The target is a four-helix bundle protein from the Parcubacteria group, and the sequence used here may be just one domain of it. Its binding site spans a loop near the N-terminus and the neighbouring helices, where aromatic and aliphatic side chains sit among many lysines and arginines.

Target sequence: MYKFQPKKPIRSFRDLEVYQKTLECAVIFSTDIKPQLAKLNYDLLEGMTNCALSLPLYIAESHGMRFSDFKLAVATLEKAMQGCNKMVVYLEQSAGIYAGKIPTDMLLDISRRYMDVRGKMWRLEKSWQKFRQADQNLARLKK

The starting design is a minibinder of 68 residues in three helices: DDEDDEELMDALAQLAAQLRREGLSEEEAYRIYRDEFERLSARRRSPSESDRDARELLDDGFALIFAR

Folding the sequences together gives this model.
């Protein structure tokens, strides 16, 4: 199979696994989960929807800011991590409240995906901080 | 494993910053950086999914240094 490998990194937010996975989860939620929870009148469905849809937006926003405002980029990425935690809670609530009325295996599978991608967000933040620190240390030696 | 990842991140972050300080072009620096990543990764067990994930994160970190 042919595999393209460019000579220098091309790093749009669209290339990040954390973007692709949160977008995929948002689509699965909107198509397969949200309609069922709407029929069941889940009380927190509006907040759940806003959370799911906001995560890929937070990733794009965070990645776009990492040069101009590093502290805000990190804070925005941490908002996405918090959103993953909230999605786990919404999905576990739904599985518990509506057991027998909704496919709980699907809910728990998506919950696991949010936990996994949160871990990848954390590793991305660690990488950003490592590279930023190394650059700052060498800048000190420049004078 | 987490300690191994931390050492890899530290080594490559220091290399990228040094290459920037030496005044290499981004393209030339990335080639050296990528070769060192491959060398350090080869010292570990056979490549895994976590190695591919690490490459993505480290390439993004390289851009953080050289885009400035």
């Amino acid at each position: 199979m042919y595999k393209f490998q460019p000579k220098k990194p091309i790093r749009s937010f669209r290339d990040l696994e954390v973007y692709q996975k949160t977008l995929e989860c948002a689509v699965i939620f909107s198509t397969d989960i949200k309609p069922q929870l709407a029929k069941l009148n889940y009380d927190l469905l509006e907040g759940m929807t806003n959370c799911a849809l906001s995560l890929p937006l937070y990733i794009a926003e965070s990645h776009g800011m990492r040069f101009s405002d590093f502290k805000l980029a990190v804070a925005t990425l941490e908002k996405a991590m918090q959103g993953c935690n909230k999605m786990v809670v919404y999905l576990e609530q739904s599985a518990g409240i509506y057991a027998g009325k909704i496919p709980t295996d699907m809910l728990l599978d998506i919950s696991r995906r949010y936990m996994d991608v949160r871990g990848k967000m954390w590793r991305l933040e660690k990488s950003w901080q490592k590279f930023r620190q190394a650059d700052q240390n060498l800048a000190r030696l420049k004078k | 494993d987490d300690e191994d990842d931390e050492e890899l991140m530290d080594a490559l972050a220091q290399l990228a910053a040094q290459l920037r300080r030496e005044g290499l072009s981004e393209e030339e620096a990335y080639r050296i950086y990528r070769d060192e990543f491959e060398r350090l990764s080869a010292r570990r067990r056979s490549p895994s999914e976590s190695d591919r994930d690490a490459r993505e994160l480290l390439d993004d970190g390289f851009a953080l240094i050289f885009a400035r």

Nothing here comes from a binding experiment; every structure and outcome is computed. Each candidate makes one or more changes to the template, meaning the best design so far, and is compared with it.

## Positions 37 and 60

What does F37L/D60E do to the starting design? It is predicted to be harmless, with no real gain, so the template stays. Binder position 37, in helix 2, has no steady contact with the target as either residue. In helix 3, the binder's D60 hydrogen-bonds to target H63 and W128 and forms a salt bridge with R66. Glutamate keeps all of these and adds packing against target L16 and L124, which suggests that this spot accepts either acid.

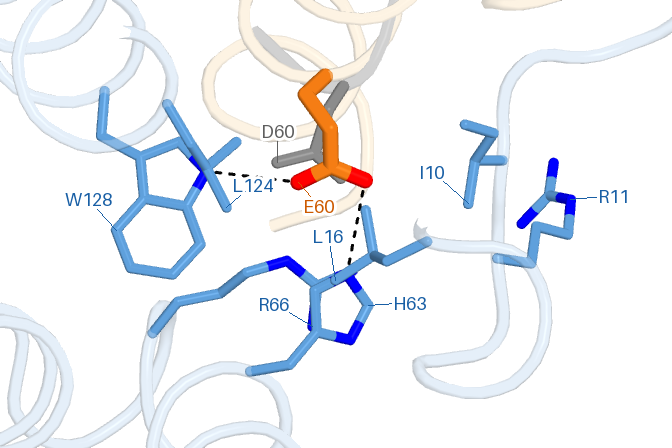
D60E near target H63, R66 and W128, with the old side chain gray, the new one orange and target residues blue. These views use one predicted model apiece and draw its polar contacts as dashes; some don't hold up in repeat predictions, and the text doesn't count them.

## Positions 21, 59 and 64

How does R21A/D59E/L64I fare? Predicted binding is weaker, and the template is kept. The binder's R21, in helix 1, had hydrogen-bonded to the backbone of target L138, which an alanine side chain cannot do. Binder L64 had rested against target R66, F67 and W128, while D59 only grazed P9 and R11. The model cannot place this candidate reliably, so the new contacts are unknown.

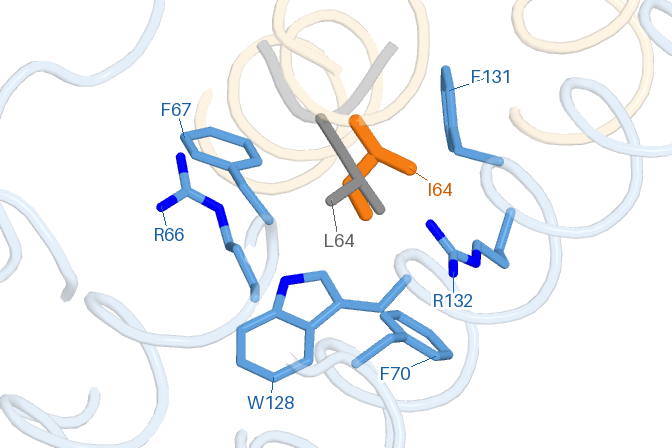
L64I beside target R66, F67 and W128.

## Positions 13, 30 and 61

What about three larger side chains, A13F/Y30W/G61I? The candidate is much less likely to bind, by the model, and is dropped. In the template, binder A13 sits against target F131, G61 lies at the edge of S127 and F131, and Y30 covers the loop from K7 to P9. Crowding near F131 is a plausible cause, but without a trustworthy pose that remains a guess.

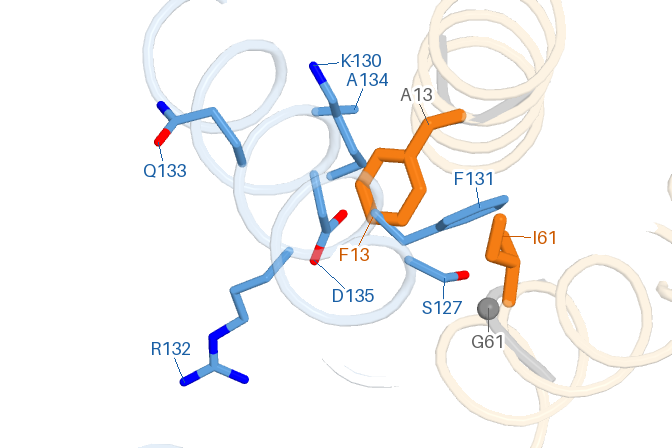
A13F and G61I, laid onto the earlier design's pose, near target S127 and F131.

## Positions 13, 17 and 59

Does A13V/A17R/D59S change the picture? It is predicted to be harmful, so the template stands. Both alanines lie on the face of binder helix 1 that meets the target, A13 against F131 and A17 against A134 and L138. Small side chains may let the helices approach closely. However, the candidate's placement is uncertain, and D59S could also contribute.

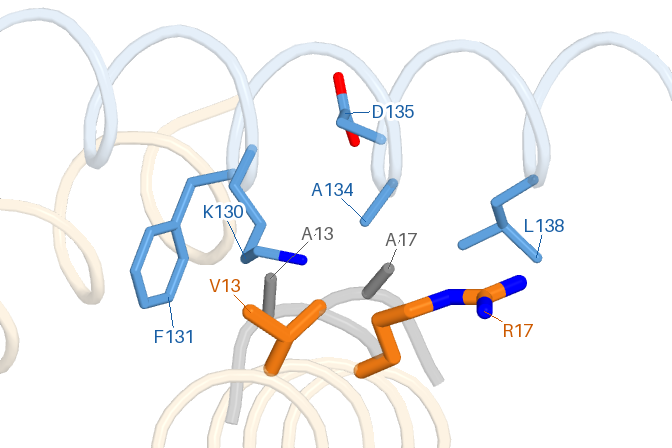
A13V and A17R facing target F131, A134 and L138.

## Position 53

What happens with D53Y alone? The design is predicted to bind more tightly and becomes the template. The aspartate, in binder helix 3, had a salt bridge with target K120 but also sat close to the negatively charged E17. Tyrosine packs against target E17, K120 and R123 and hydrogen-bonds to the backbone of K120.

Long charged side chains have greasy stems on which a ring can lie. That packing, together with relief of the repulsion, probably outweighs the lost salt bridge.

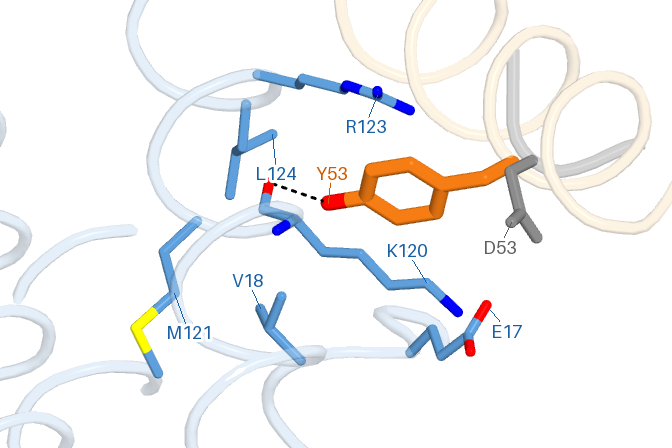
D53Y among target E17, K120 and R123.

## Positions 9, 56 and 63

How does M9W/E56Q/A63Q compare? Predicted binding is stronger, and all three changes join Y53 in the template. In binder helix 1, tryptophan keeps methionine's packing on target S127 and K130, reaches F131 and hydrogen-bonds to S127.

In helix 3, Q56 removes another negative charge near target E17, keeping the hydrogen bond to that residue's backbone and adding one to the backbone of D15. Where binder A63 hardly reached the target, Q63 packs on P9 and hydrogen-bonds to R66 and the backbone of I10. Each change looks useful, but their shares cannot be separated.

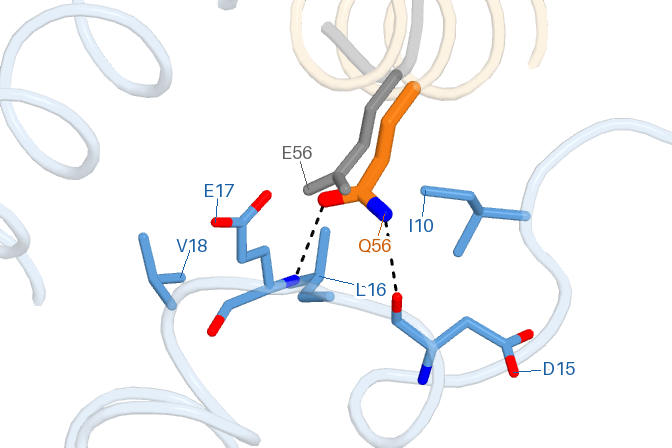
E56Q beside target I10, D15, L16 and E17.

## Positions 21 and 53

What is the effect of R21A/Y53E? It is predicted to be very harmful and is not carried forward. Binder E53 forms salt bridges with target K120 and R123, but it gives up the ring's packing and puts an acid beside E17 again. R21A removes a positive charge near target K142, and the alanine packs on L138 and K142. Binder W9 also loses its hydrogen bond to target S127. Position 53 is the likelier culprit, though this pair cannot establish that.

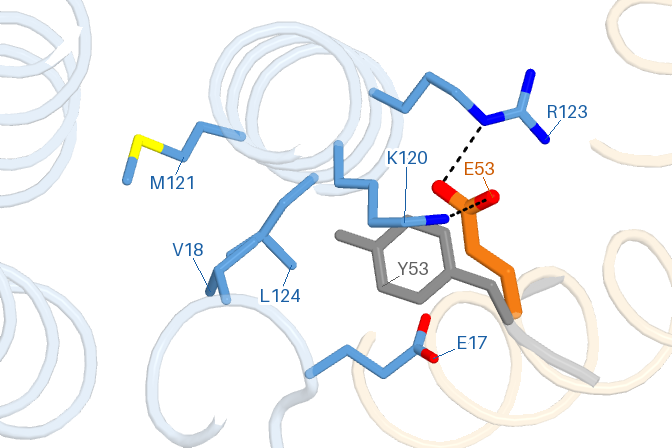
Y53E next to target E17, K120 and R123.

## Position 64

Does it matter if L64I is made on its own? Yes, the design is predicted to bind more weakly, so leucine stays. The binder's L64 packs against target R66, F67 and W128. Isoleucine keeps W128 and picks up F131, but loses R66 and F67. The two residues are the same size, yet isoleucine branches closer to the backbone, which seems to suit this aromatic patch less well.

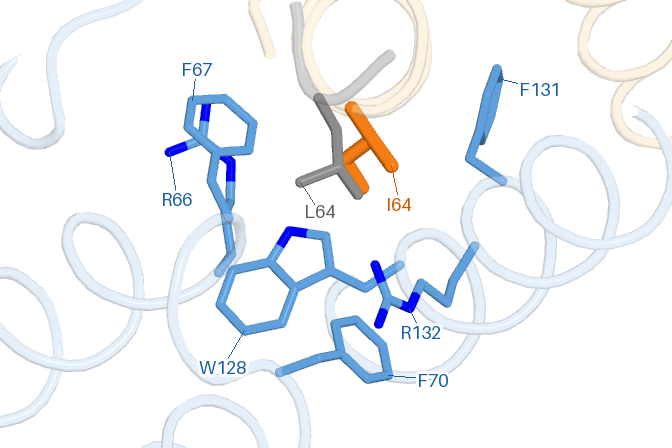
L64I among target R66, F67, W128 and F131.

## Positions 30, 59 and 63

Where does Y30E/D59V/Q63V lead? Predicted binding is far weaker, and the template is unchanged. All three binder residues had packed on target P9, with Y30 also covering K7 and K8. Glutamate might seem a natural partner for those lysines, but it offers no ring to lay against the loop, and valine cannot make the side-chain hydrogen bonds of Q63. These are possible explanations only, as the model finds no convincing pose.

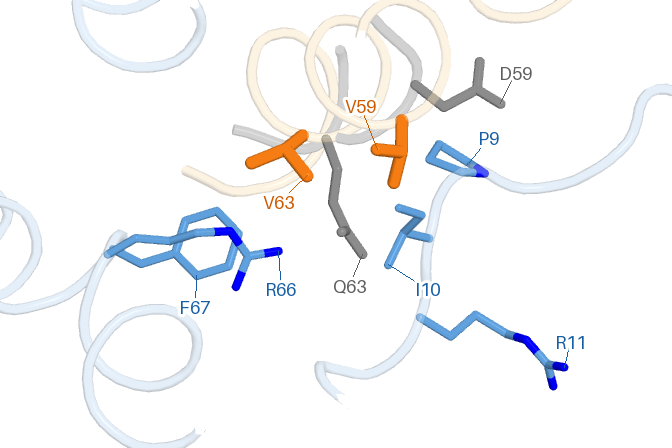
Q63V and D59V, laid onto the earlier design's pose, near target P9, I10 and R66.

## Positions 57 and 67

What comes of L57I/A67V? The pair is predicted to be helpful, and this candidate becomes the template. In binder helix 3, I57 keeps leucine's packing on target R123 and L124 and adds packing and a backbone hydrogen bond with S127. In the binder's tail, V67 touches target F67 just as alanine did.

Contacts along helix 1 shift as well. Binder W9 trades target F131 and its hydrogen bond to S127 for packing on K126. Binder E6 gains a salt bridge with K126, and A16 meets F131.

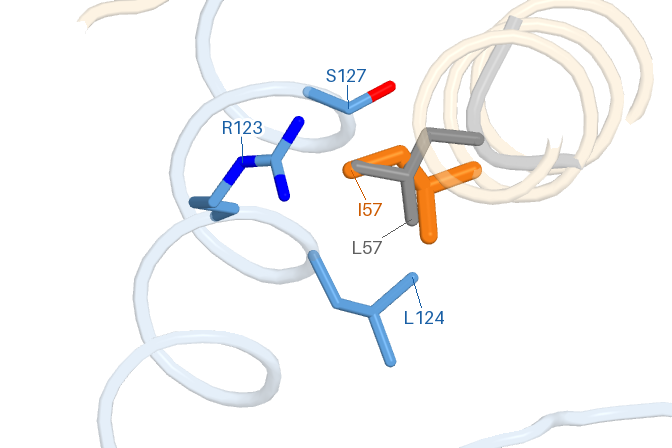
L57I against target R123, L124 and S127.

## Positions 62 and 65

How does the design respond to F62L/I65V? It is much less likely to bind, by the model, and both changes are discarded. In helix 3, binder F62 spans target P9 and F131, while I65 packs on F131 and D135. Both replacements are hydrophobic but smaller, so they may leave gaps around F131. No dependable pose is available to check this.

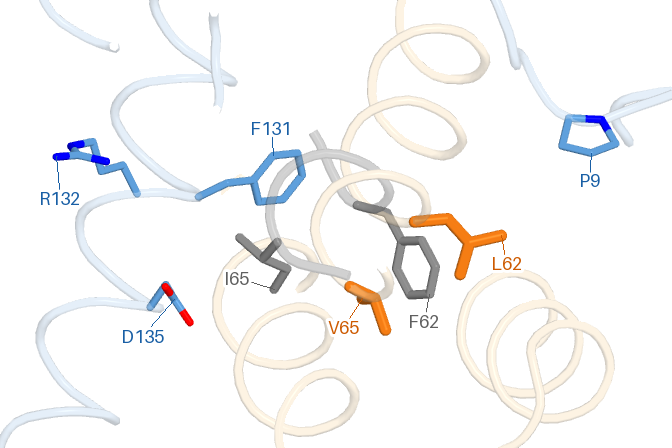
F62L and I65V near target P9, F131 and D135.

## Position 57

What if I57L restores leucine while V67 stays? Predicted binding is weaker, so the template keeps isoleucine. Leucine still packs on target R123 and L124 but loses its contact with S127, and binder E6 and W9 let go of target K126, although W9 regains F131 and its hydrogen bond. This isolates a preference for isoleucine, the opposite of position 64, probably because its shape fits better beside S127.

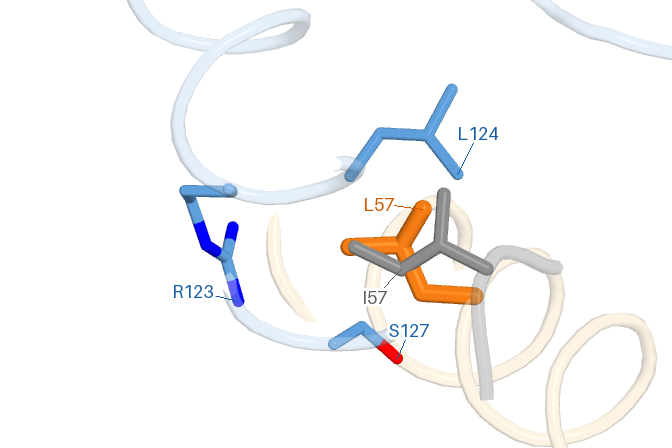
I57L beside target R123, L124 and S127.

## Positions 6, 53 and 57

How does E6D/Y53E/I57L do? It is predicted to bind far more weakly, and the template holds. Binder D6 preserves the salt bridges with target K126 and K130. E53 again exchanges most of tyrosine's packing for salt bridges with target K120 and R123. L57 no longer packs on target S127, though here it retains the backbone hydrogen bond. The drop exceeds that of I57L alone, so the other changes probably add to it.

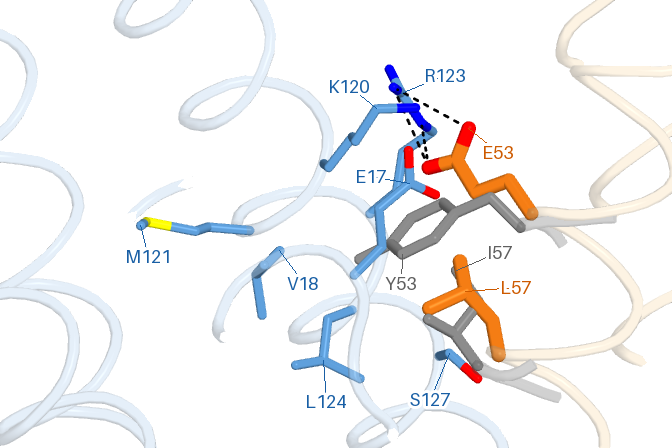
Y53E and I57L along target K120, R123, L124 and S127.

## Positions 53, 64 and 65

What do the helix 3 changes Y53E/L64I/I65V do together? They are predicted to be very harmful and are left out. The binder loses its ring at position 53, reshapes the side chain that meets target R66, F67, F70 and W128, and shortens the one against F131 and D135. The model is unsure how this candidate sits, so the contacts cannot divide the blame.

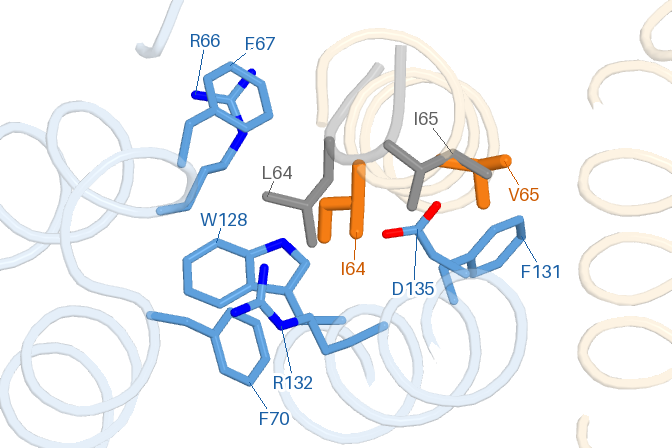
L64I and I65V near target F67, W128, F131 and D135.

## Position 53 by itself

What does Y53E do with nothing else changed? Predicted binding is far weaker, and tyrosine stays. Glutamate makes salt bridges with target K120 and R123 and still packs on K120. It loses the packing on E17 and R123 and the hydrogen bond to K120's backbone, and it brings a like charge close to E17. Binder A13, A16 and A17 lose contacts too.

This change alone could account for the large drops in the earlier candidates containing it. As with aspartate, charge pairing appears to be a poor substitute for the ring.

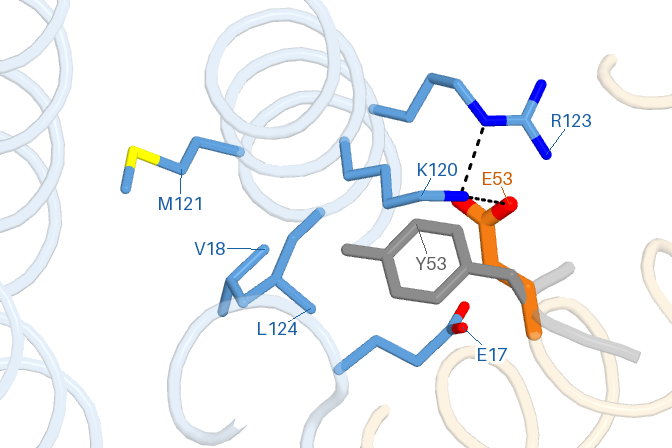
Y53E between target E17, K120 and R123.

## Positions 6, 53 and 67

How about E6D/Y53E/V67D? This candidate is much less likely to bind, by the model, and is set aside. Binder D6 keeps its salt bridges with target K126 and K130, D67 still touches target F67, and E53 again pairs with K120 and R123. An acid is an unpromising neighbour for a phenyl ring, but Y53E is enough to explain the result, so little can be inferred about the other two changes.

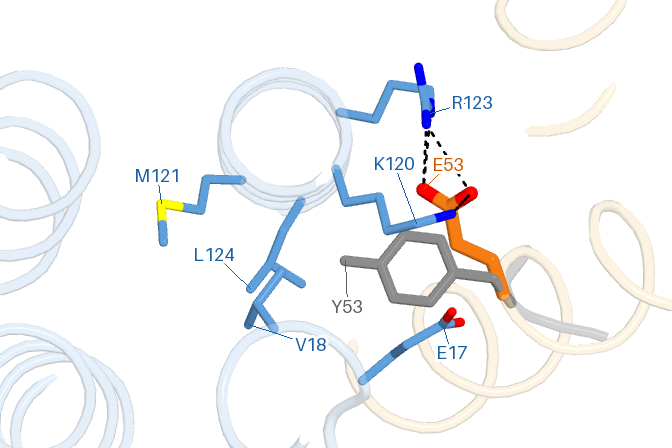
Y53E with target K120 and R123 nearby.

## Positions 9 and 20

What follows from W9L/R20K in helix 1? The design is predicted to bind much more weakly, so the template remains. Binder W9 lies across target R123, K126, S127 and K130, whereas leucine reaches only S127 and K130. K20 preserves arginine's salt bridge with target D135, while binder A16 and F62 lose touch with F131. Losing the broad tryptophan ring is the more likely cause, although neither change is tested alone.

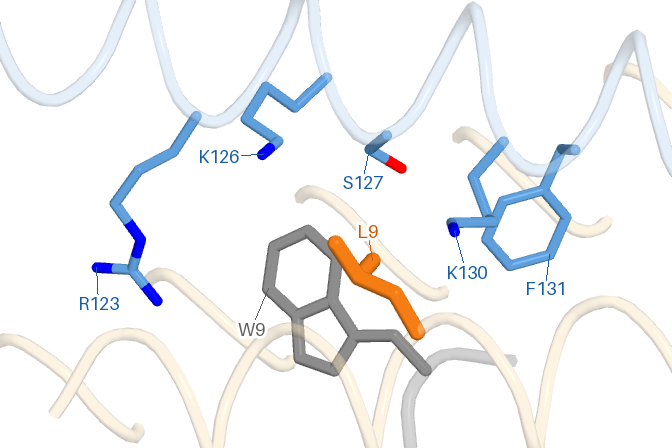
W9L facing target R123, K126, S127 and K130.

## What the target wants

The best design overall carries M9W/D53Y/E56Q/L57I/A63Q/A67V. It is predicted to bind far more tightly than the starting design, and the model is confident of its interface.

Final sequence: DDEDDEELWDALAQLAAQLRREGLSEEEAYRIYRDEFERLSARRRSPSESDRYARQILDDGFQLIFVR

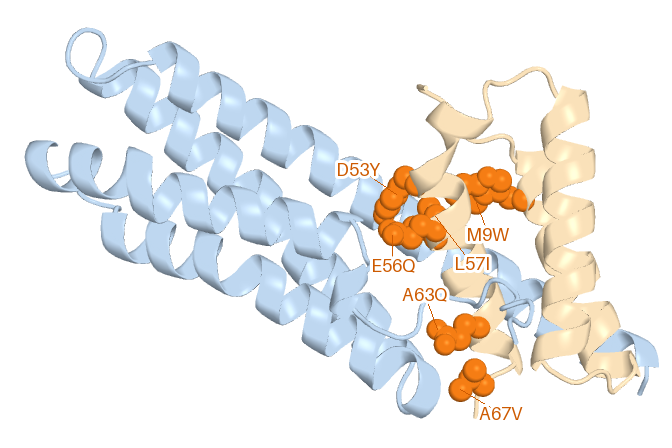
The final complex, with the target pale blue, the binder pale orange and side chains that differ from the start shown as orange spheres.

The predictions favor shape and packing on this highly charged surface. The clearest preferences, each backed by a single change, are all in binder helix 3: tyrosine at 53 against target E17, K120 and R123, isoleucine at 57 beside S127, and leucine at 64 against R66, F67 and W128.

Changes made in groups give more tentative guidance. They favor a broad aromatic at binder position 9, neutral hydrogen-bonding glutamines at 56 and 63, and tyrosine at 30 over the target's loop. They also point to small residues at 13 and 17 and full-sized hydrophobic ones at 62 and 65, around target F131 and its helix. An acid at binder position 60 pairs with target R66, and either length seems acceptable.

Above all, the predictions argue against an acid at 53, even though it forms salt bridges. They also discourage adding bulk at 13, 17 and 61, trimming 9, 62 or 65, and treating leucine and isoleucine as interchangeable.